# Reading a minibinder interface on a bacterial phosphoesterase

The starting design was a 66-residue, three-helix minibinder that laid its first two helices against a bacterial phosphoesterase. All structures and binding effects described here were computed, and none was measured.

Target sequence: MKIGVLSDTHLHSLDAGSKLASKLLNGPFTDVDVILHAGDCVFTDLENCFYPIPWYGVRGNMDVGQATLPVSRVLDLGGKKIGMIHGWGSGCDIETHVLDYFADCHLDVLIFGHSHRPVCRQLNNMLLLNPGSPTDRRSAPYHTVALLNIESDAVTAEIIRIDNRVTSKHYEKG

Starting binder: SIPEEMRRLWLEIYRLGEQNPLRNEELMREASETLRAARDAPEEEDEEIARILRRLVREVERRARQ

On binder helix 1, P3, M6 and R7 gathered around target loop residues Y51 and P52, while W10, L11 and Y14 met target L14 and the surface nearby. On helix 2, S32 hydrogen-bonded to target D45 and N48, and L35 and A38 rested against target Y51. Binder R36 and R39 reached the acidic patch formed by target D45 and E47.

Each trial mutated the best design so far, called the parent, and was compared with it. Mutations always refer to the binder.

## 1. L11M/R36Y/R39L

Binder L11 touched target L14. R36 formed salt bridges with target D45 and E47, R39 paired with the same E47, and both arginines hydrogen-bonded to the target backbone.

The combination was computed to be strongly unfavorable, with no reliable placement of the binder. Removing two positive charges from an acidic patch was a likely cause, though the mutations were not tested separately.

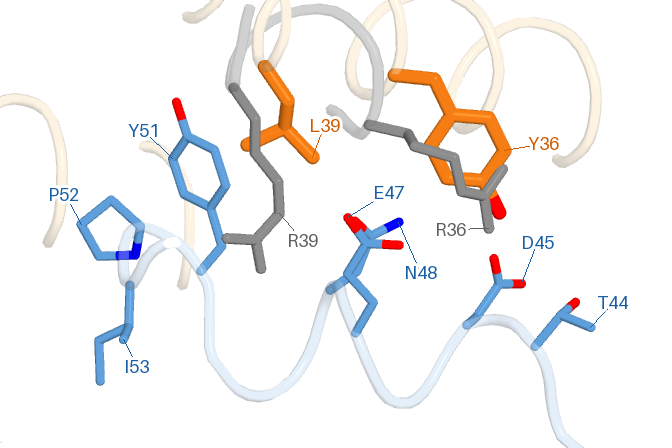
R36Y and R39L are overlaid on the parent near target D45, E47 and Y51, with old side chains gray, new ones orange and target residues blue. In every panel, a dashed line is a polar contact in that particular model; only those that persist from model to model count as bonds in the text.

## 2. E18Q/A38G/R39L

Binder E18 grazed target L14, A38 lay against target Y51, and R39 linked target E47, Y51 and I53.

The modelled interface deteriorated sharply, and no convincing complex emerged. Leucine could not supply arginine's polar bonds, and flexible glycine may also have loosened helix 2.

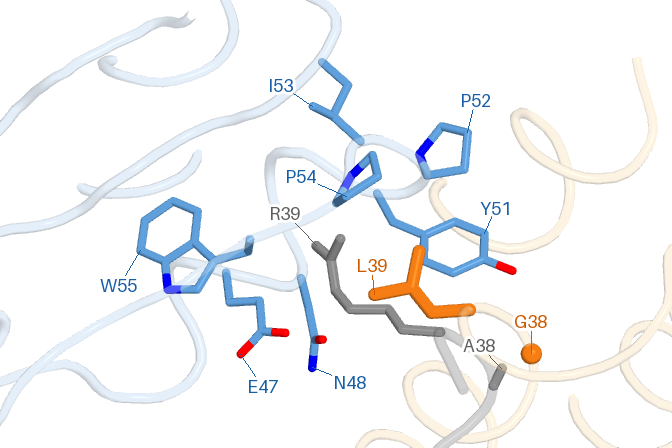
R39L and A38G are shown with target E47, Y51 and I53.

## 3. W10F/L11I/M28I

Binder W10 spanned target L14, D45, N48 and C49, and L11 also met target L14. M28 had no lasting partner on the target.

This set was expected to help and became the parent. F10 retained target D45 and N48, I11 only brushed target L14 and S18, and I28 stayed out of contact. Binder R7 gained a contact with target C49, but the thinner packing elsewhere left the gain without a clear explanation.

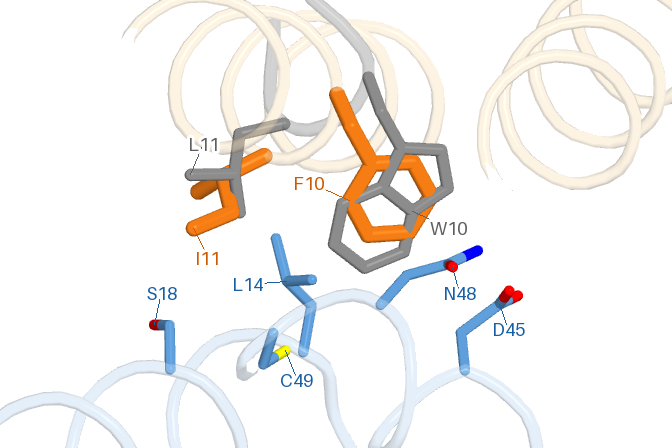
W10F and L11I appear beside target L14, S18, D45, N48 and C49.

## 4. E18A

Alanine replaced binder E18, which made only glancing contact with target L14.

The mutation was computed to be unfavorable. A18 had no steady contact with the target. So small a loss hardly explained the result, although the glutamate's charge may have mattered in ways that contacts did not reveal.

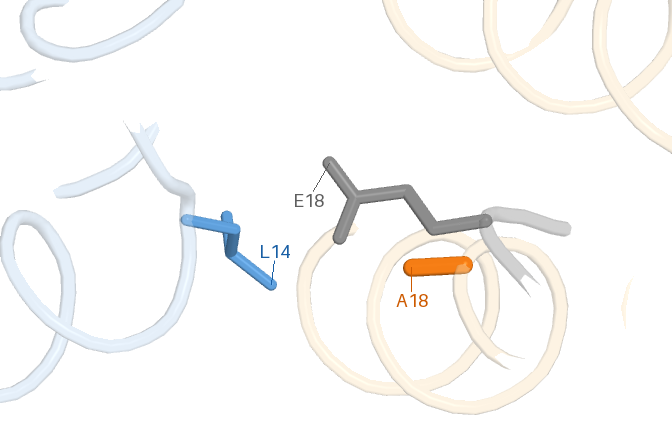
E18A is shown near target L14.

## 5. P3I/R7N/R36E/A38P

Binder P3 touched target P52, and R7 lay along target C49, F50 and Y51, bonding to the backbone of the last. R36 engaged target T44 and D45, and A38 met target Y51.

These mutations were expected to hurt badly, and the binder's position became uncertain. Glutamate beside target D45 probably introduced repulsion, while proline, which lacks a backbone amide hydrogen, could have disrupted helix 2.

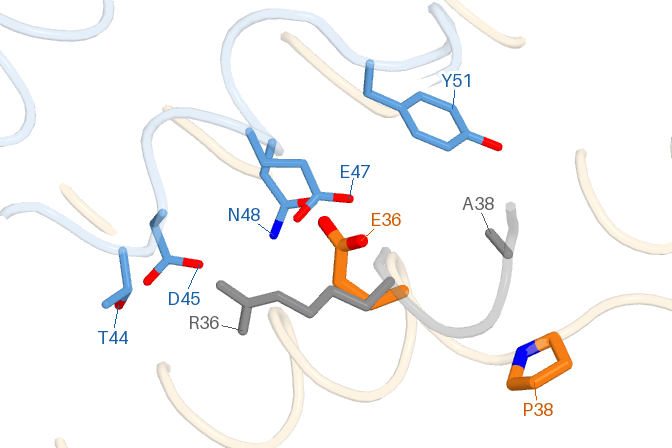
R36E and A38P are superimposed on the parent beside target T44, D45, E47 and Y51.

## 6. I11L

Binder I11, in light contact with target L14 and S18, was returned to leucine.

The modelled interface deteriorated, so isoleucine stayed. L11 regained its packing against target L14, but binder R7 lost target C49. This reversal isolated one mutation from trial 3 and supported isoleucine at position 11, perhaps through an effect on how helix 1 sat.

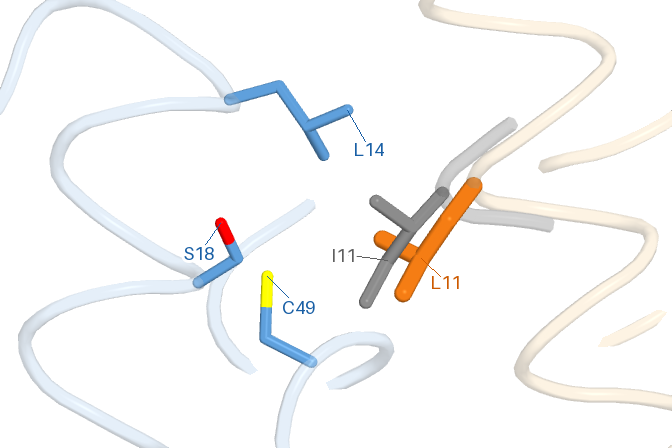
I11L appears with target L14, S18 and C49.

## 7. E18R/S32K/L35F/A38V

Binder E18 skimmed target L14, and S32 hydrogen-bonded to target D45 and N48. L35 sat against target N48 and Y51, with A38 touching the same tyrosine.

The set was computed to be highly unfavorable and gave no dependable binding arrangement. Three closely fitted side chains on helix 2 had grown at once, so crowding was a plausible reason.

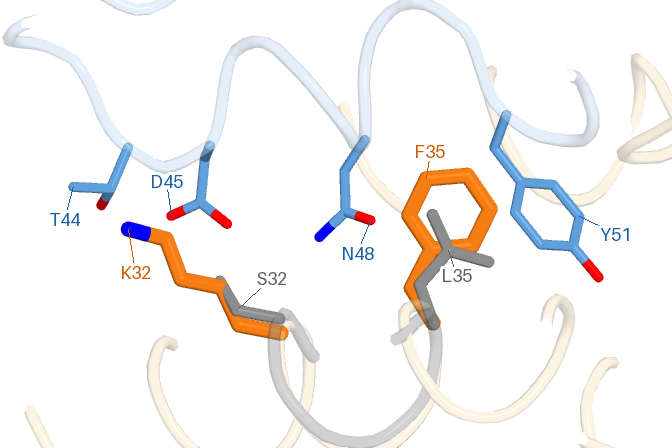
S32K and L35F are overlaid on the parent near target T44, D45, N48 and Y51.

## 8. E61R

This mutation reversed the charge of binder E61, a helix 3 residue with no sustained target contact.

The modelled interface was essentially unchanged, and the parent was retained. R61 found no partner either, as would be expected of a position away from the binding face.

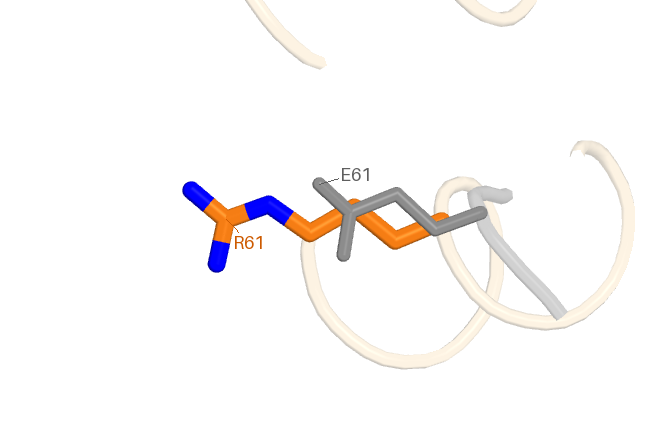
E61R is shown with no target residue close enough to draw.

## 9. P3Y/R7D/E18Q/A38Y

Binder P3 met target P52, R7 bonded to the backbone of target Y51, and A38 touched that same residue. E18 lay at the edge of target L14.

Together the mutations were expected to hurt severely, and the binder could not be placed with confidence. Aspartate could not donate arginine's hydrogen bond, and two bulky tyrosines may have crowded the target loop.

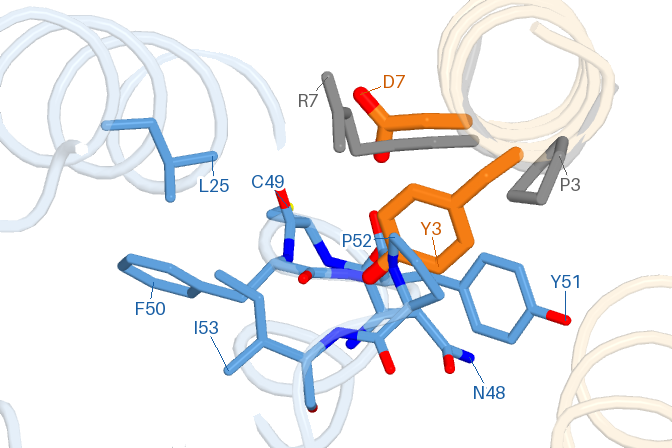
R7D and P3Y are laid over the parent beside target C49, F50, Y51 and P52.

## 10. R15K/L35W/R39L

Binder R15 brushed target L14 and S18, L35 contacted target N48 and Y51, and R39 engaged target E47, Y51 and I53.

The modelled interface deteriorated greatly, leaving no well-defined complex. Tryptophan may have been too large for position 35, and leucine again removed the charge that paired with target E47.

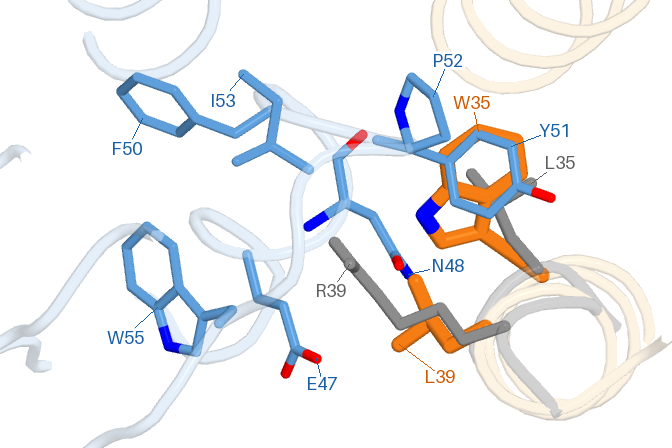
R39L and L35W are overlaid on the parent near target E47, N48, Y51 and I53.

## 11. M6F

Phenylalanine replaced the flexible binder M6, which leaned on target Y51.

This substitution was computed to be unfavorable. F6 still met target Y51, binder P3 now touched it too, and R39 gained a hydrogen bond to target N48. The added contacts did not account for the outcome; possibly the rigid ring fitted less comfortably than a flexible chain.

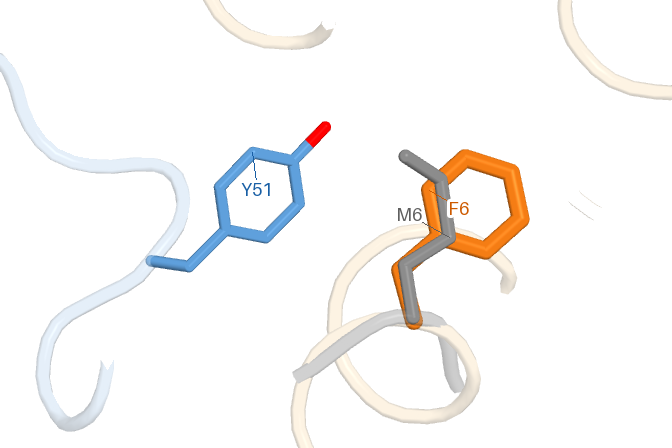
M6F is shown beside target Y51.

## 12. P3A/M6R/L22E/L53M

Binder P3 touched target P52, and M6 touched target Y51. Binder L22 on helix 2 and L53 on helix 3 had no steady target contacts.

The modelled interface improved, and all four mutations were carried forward. A3 reached both target Y51 and P52, while R6 lay against that tyrosine and hydrogen-bonded to it. Binder E22 and M53 remained off the interface. R39 gained a hydrogen bond to target N48, and R7 lost target C49.

Arginine's flexible stem and polar tip plausibly suited tyrosine, but no single mutation could be credited.

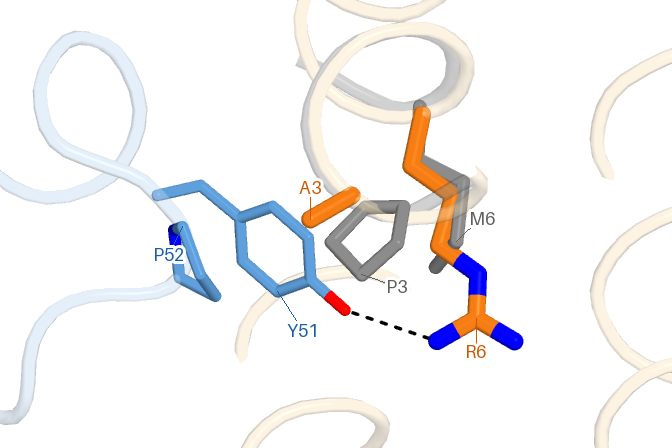
P3A and M6R appear with target Y51 and P52.

## 13. R6K/Y14V/R39E

Binder R6 bonded to target Y51, and Y14 covered target L14, F43 and D45. R39 connected target E47, N48, Y51 and I53.

The changes were computed to be very unfavorable, with no trustworthy placement. Glutamate probably turned attraction to target E47 into repulsion, and valine offered much less packing surface than tyrosine.

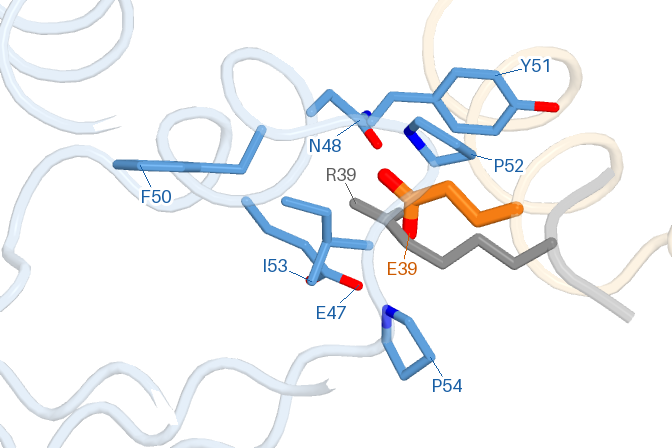
R39E is superimposed on the parent near target E47, N48, Y51 and I53.

## 14. L35I

Binder L35, nestled against target N48 and Y51, was exchanged for its isomer.

The swap was expected to hurt greatly. I35 kept both partners, but binder S32 lost its backbone hydrogen bond with target N48. Isoleucine branches closer to the main chain than leucine does, which may have disturbed the close seating of helix 2. Matching size and hydrophobicity was apparently not enough.

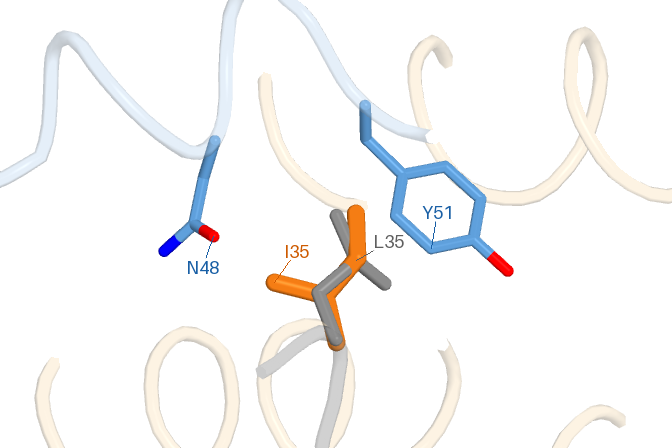
L35I is shown with target N48 and Y51.

## 15. Y14F/L35Q/R39F

Binder Y14 rested on target L14, F43 and D45, and L35 on target N48 and Y51. R39 held its network of bonds around target E47.

The modelled interface deteriorated steeply, and the binding geometry was unresolved. Likely costs included a polar amide in leucine's packing site and a ring at position 39 that could form no salt bridge.

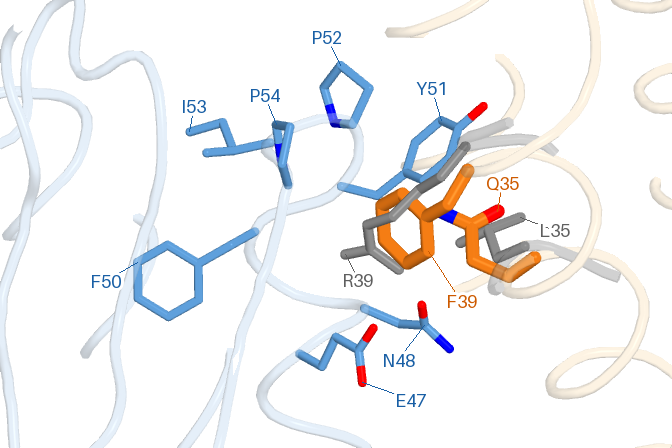
R39F and L35Q are laid over the parent beside target E47, N48, Y51 and I53.

## 16. R7L/Y14F/E18K/R39A

Binder R7 bonded to the target backbone at Y51, and R39 did so at target E47 and I53. Y14 packed against target L14, F43 and D45, while E18 just reached target L14.

This variant was computed to be strongly unfavorable, and it sat differently. Binder L7 now met target L14, F14 met target N48 and Y51, K18 hydrogen-bonded to target N48, and A39 touched target K19. Losing both arginines may have released the bonds that set the binder's orientation.

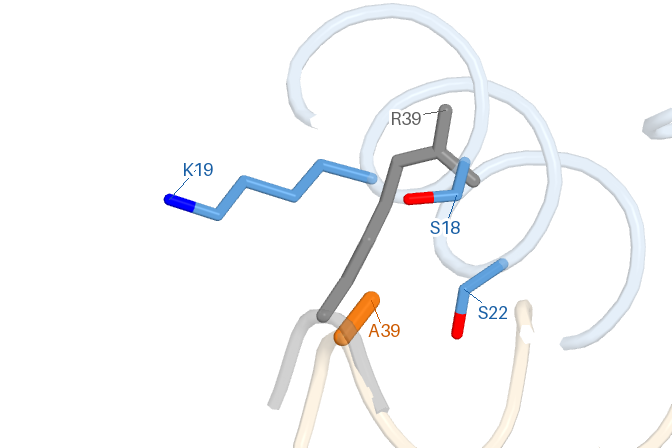
R39A is shown near target S18, K19 and S22, with the parent overlaid on the variant.

## 17. F10W

Binder F10, which contacted target D45 and N48, was returned to tryptophan.

The reversal was computed to be favorable and gave the next parent. W10 recovered target L14 and C49 while keeping the other two partners, although binder R7 no longer packed against target Y51. The larger ring probably covered this surface more fully. The result suggested that trial 3 had gained despite W10F, though the surrounding sequence had since changed.

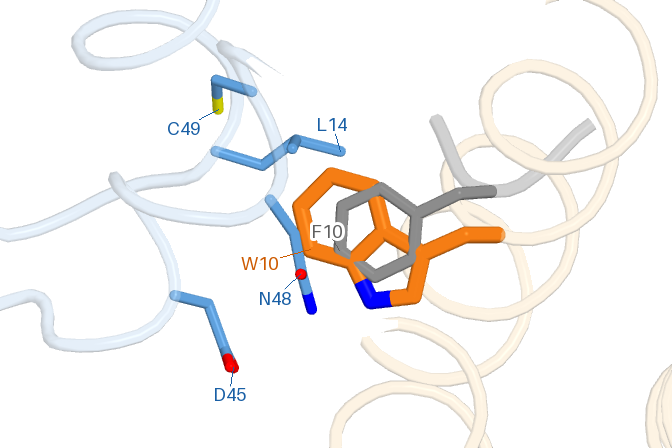
F10W appears among target L14, D45, N48 and C49.

## 18. A3S/I11L/L35V/R36Y

Binder A3 touched target Y51 and P52, I11 grazed target L14, and L35 met target N48 and Y51. R36 bonded to target T44, D45 and E47.

The group was expected to hurt substantially, and no reliable complex was predicted. It combined several plausible liabilities: the reversal from trial 6, another beta-branched residue at position 35, and the loss of salt bridges to the acidic patch.

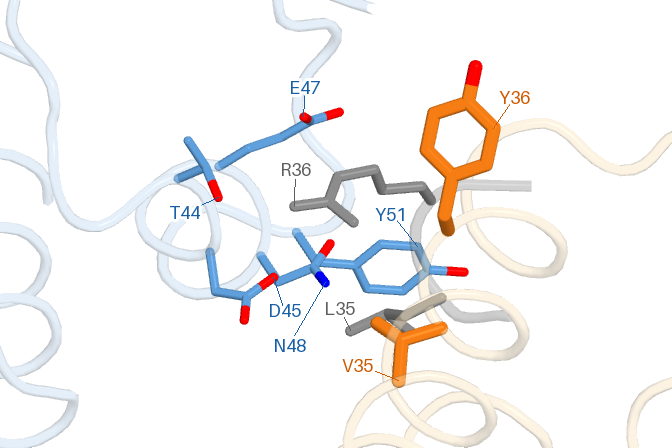
R36Y and L35V are overlaid on the parent near target T44, D45, E47, N48 and Y51.

## 19. R7Q

Glutamine replaced binder R7, whose remaining contact was a hydrogen bond to the backbone of target Y51.

The modelled interface deteriorated drastically, leaving the binder without a secure position. Glutamine can donate hydrogen bonds too, so the result suggested a need for arginine's reach, charge or bonding geometry.

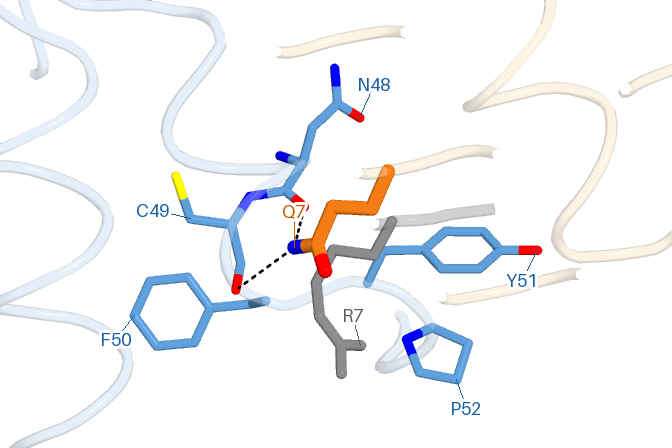
R7Q is shown with target N48, C49, F50, Y51 and P52.

## The final design

The best design came from trial 17, and its modelled interface was confidently predicted and greatly improved over the start. It carried L11I/M28I from trial 3 and P3A/M6R/L22E/L53M from trial 12, with W10 restored.

Final binder: SIAEERRRLWIEIYRLGEQNPERNEELIREASETLRAARDAPEEEDEEIARIMRRLVREVERRARQ

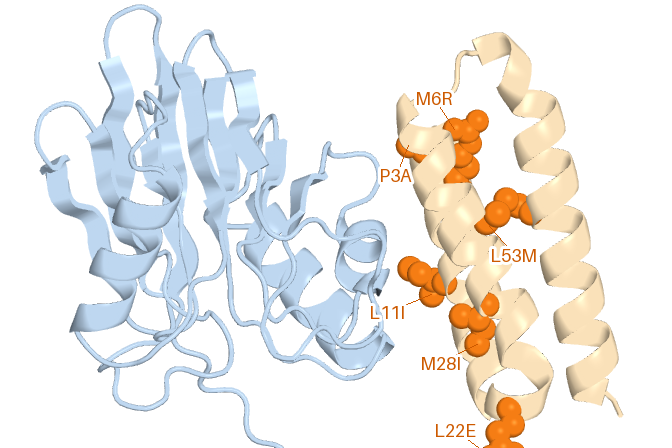
The final complex shows the target in pale blue and the binder in pale orange, with side chains that differ from the start as orange spheres.

## What this target wanted from a binder

The predictions favored arginines at binder positions 36 and 39, facing target D45 and E47 and bonding to nearby backbone. Every variant that replaced either fared far worse, although each carried other mutations too. Around target Y51, single mutations gave direct support for binder R7 and L35. Small residues at binder positions 3 and 38 and a flexible hydrogen-bonding side chain at 6 completed that site, on less direct evidence.

Near target L14, the predictions favored tryptophan over phenylalanine at binder position 10, isoleucine over leucine at 11, and glutamate over alanine at 18. Binder Y14 supplied further aromatic packing, and the small, polar S32 linked target D45 and N48.

The changes to avoid, by these predictions, were neutral or acidic replacements for binder R7, R36 and R39, phenylalanine at 6 and beta branching at 35. Added bulk, glycine and proline along the contact face of helix 2 were also suspect.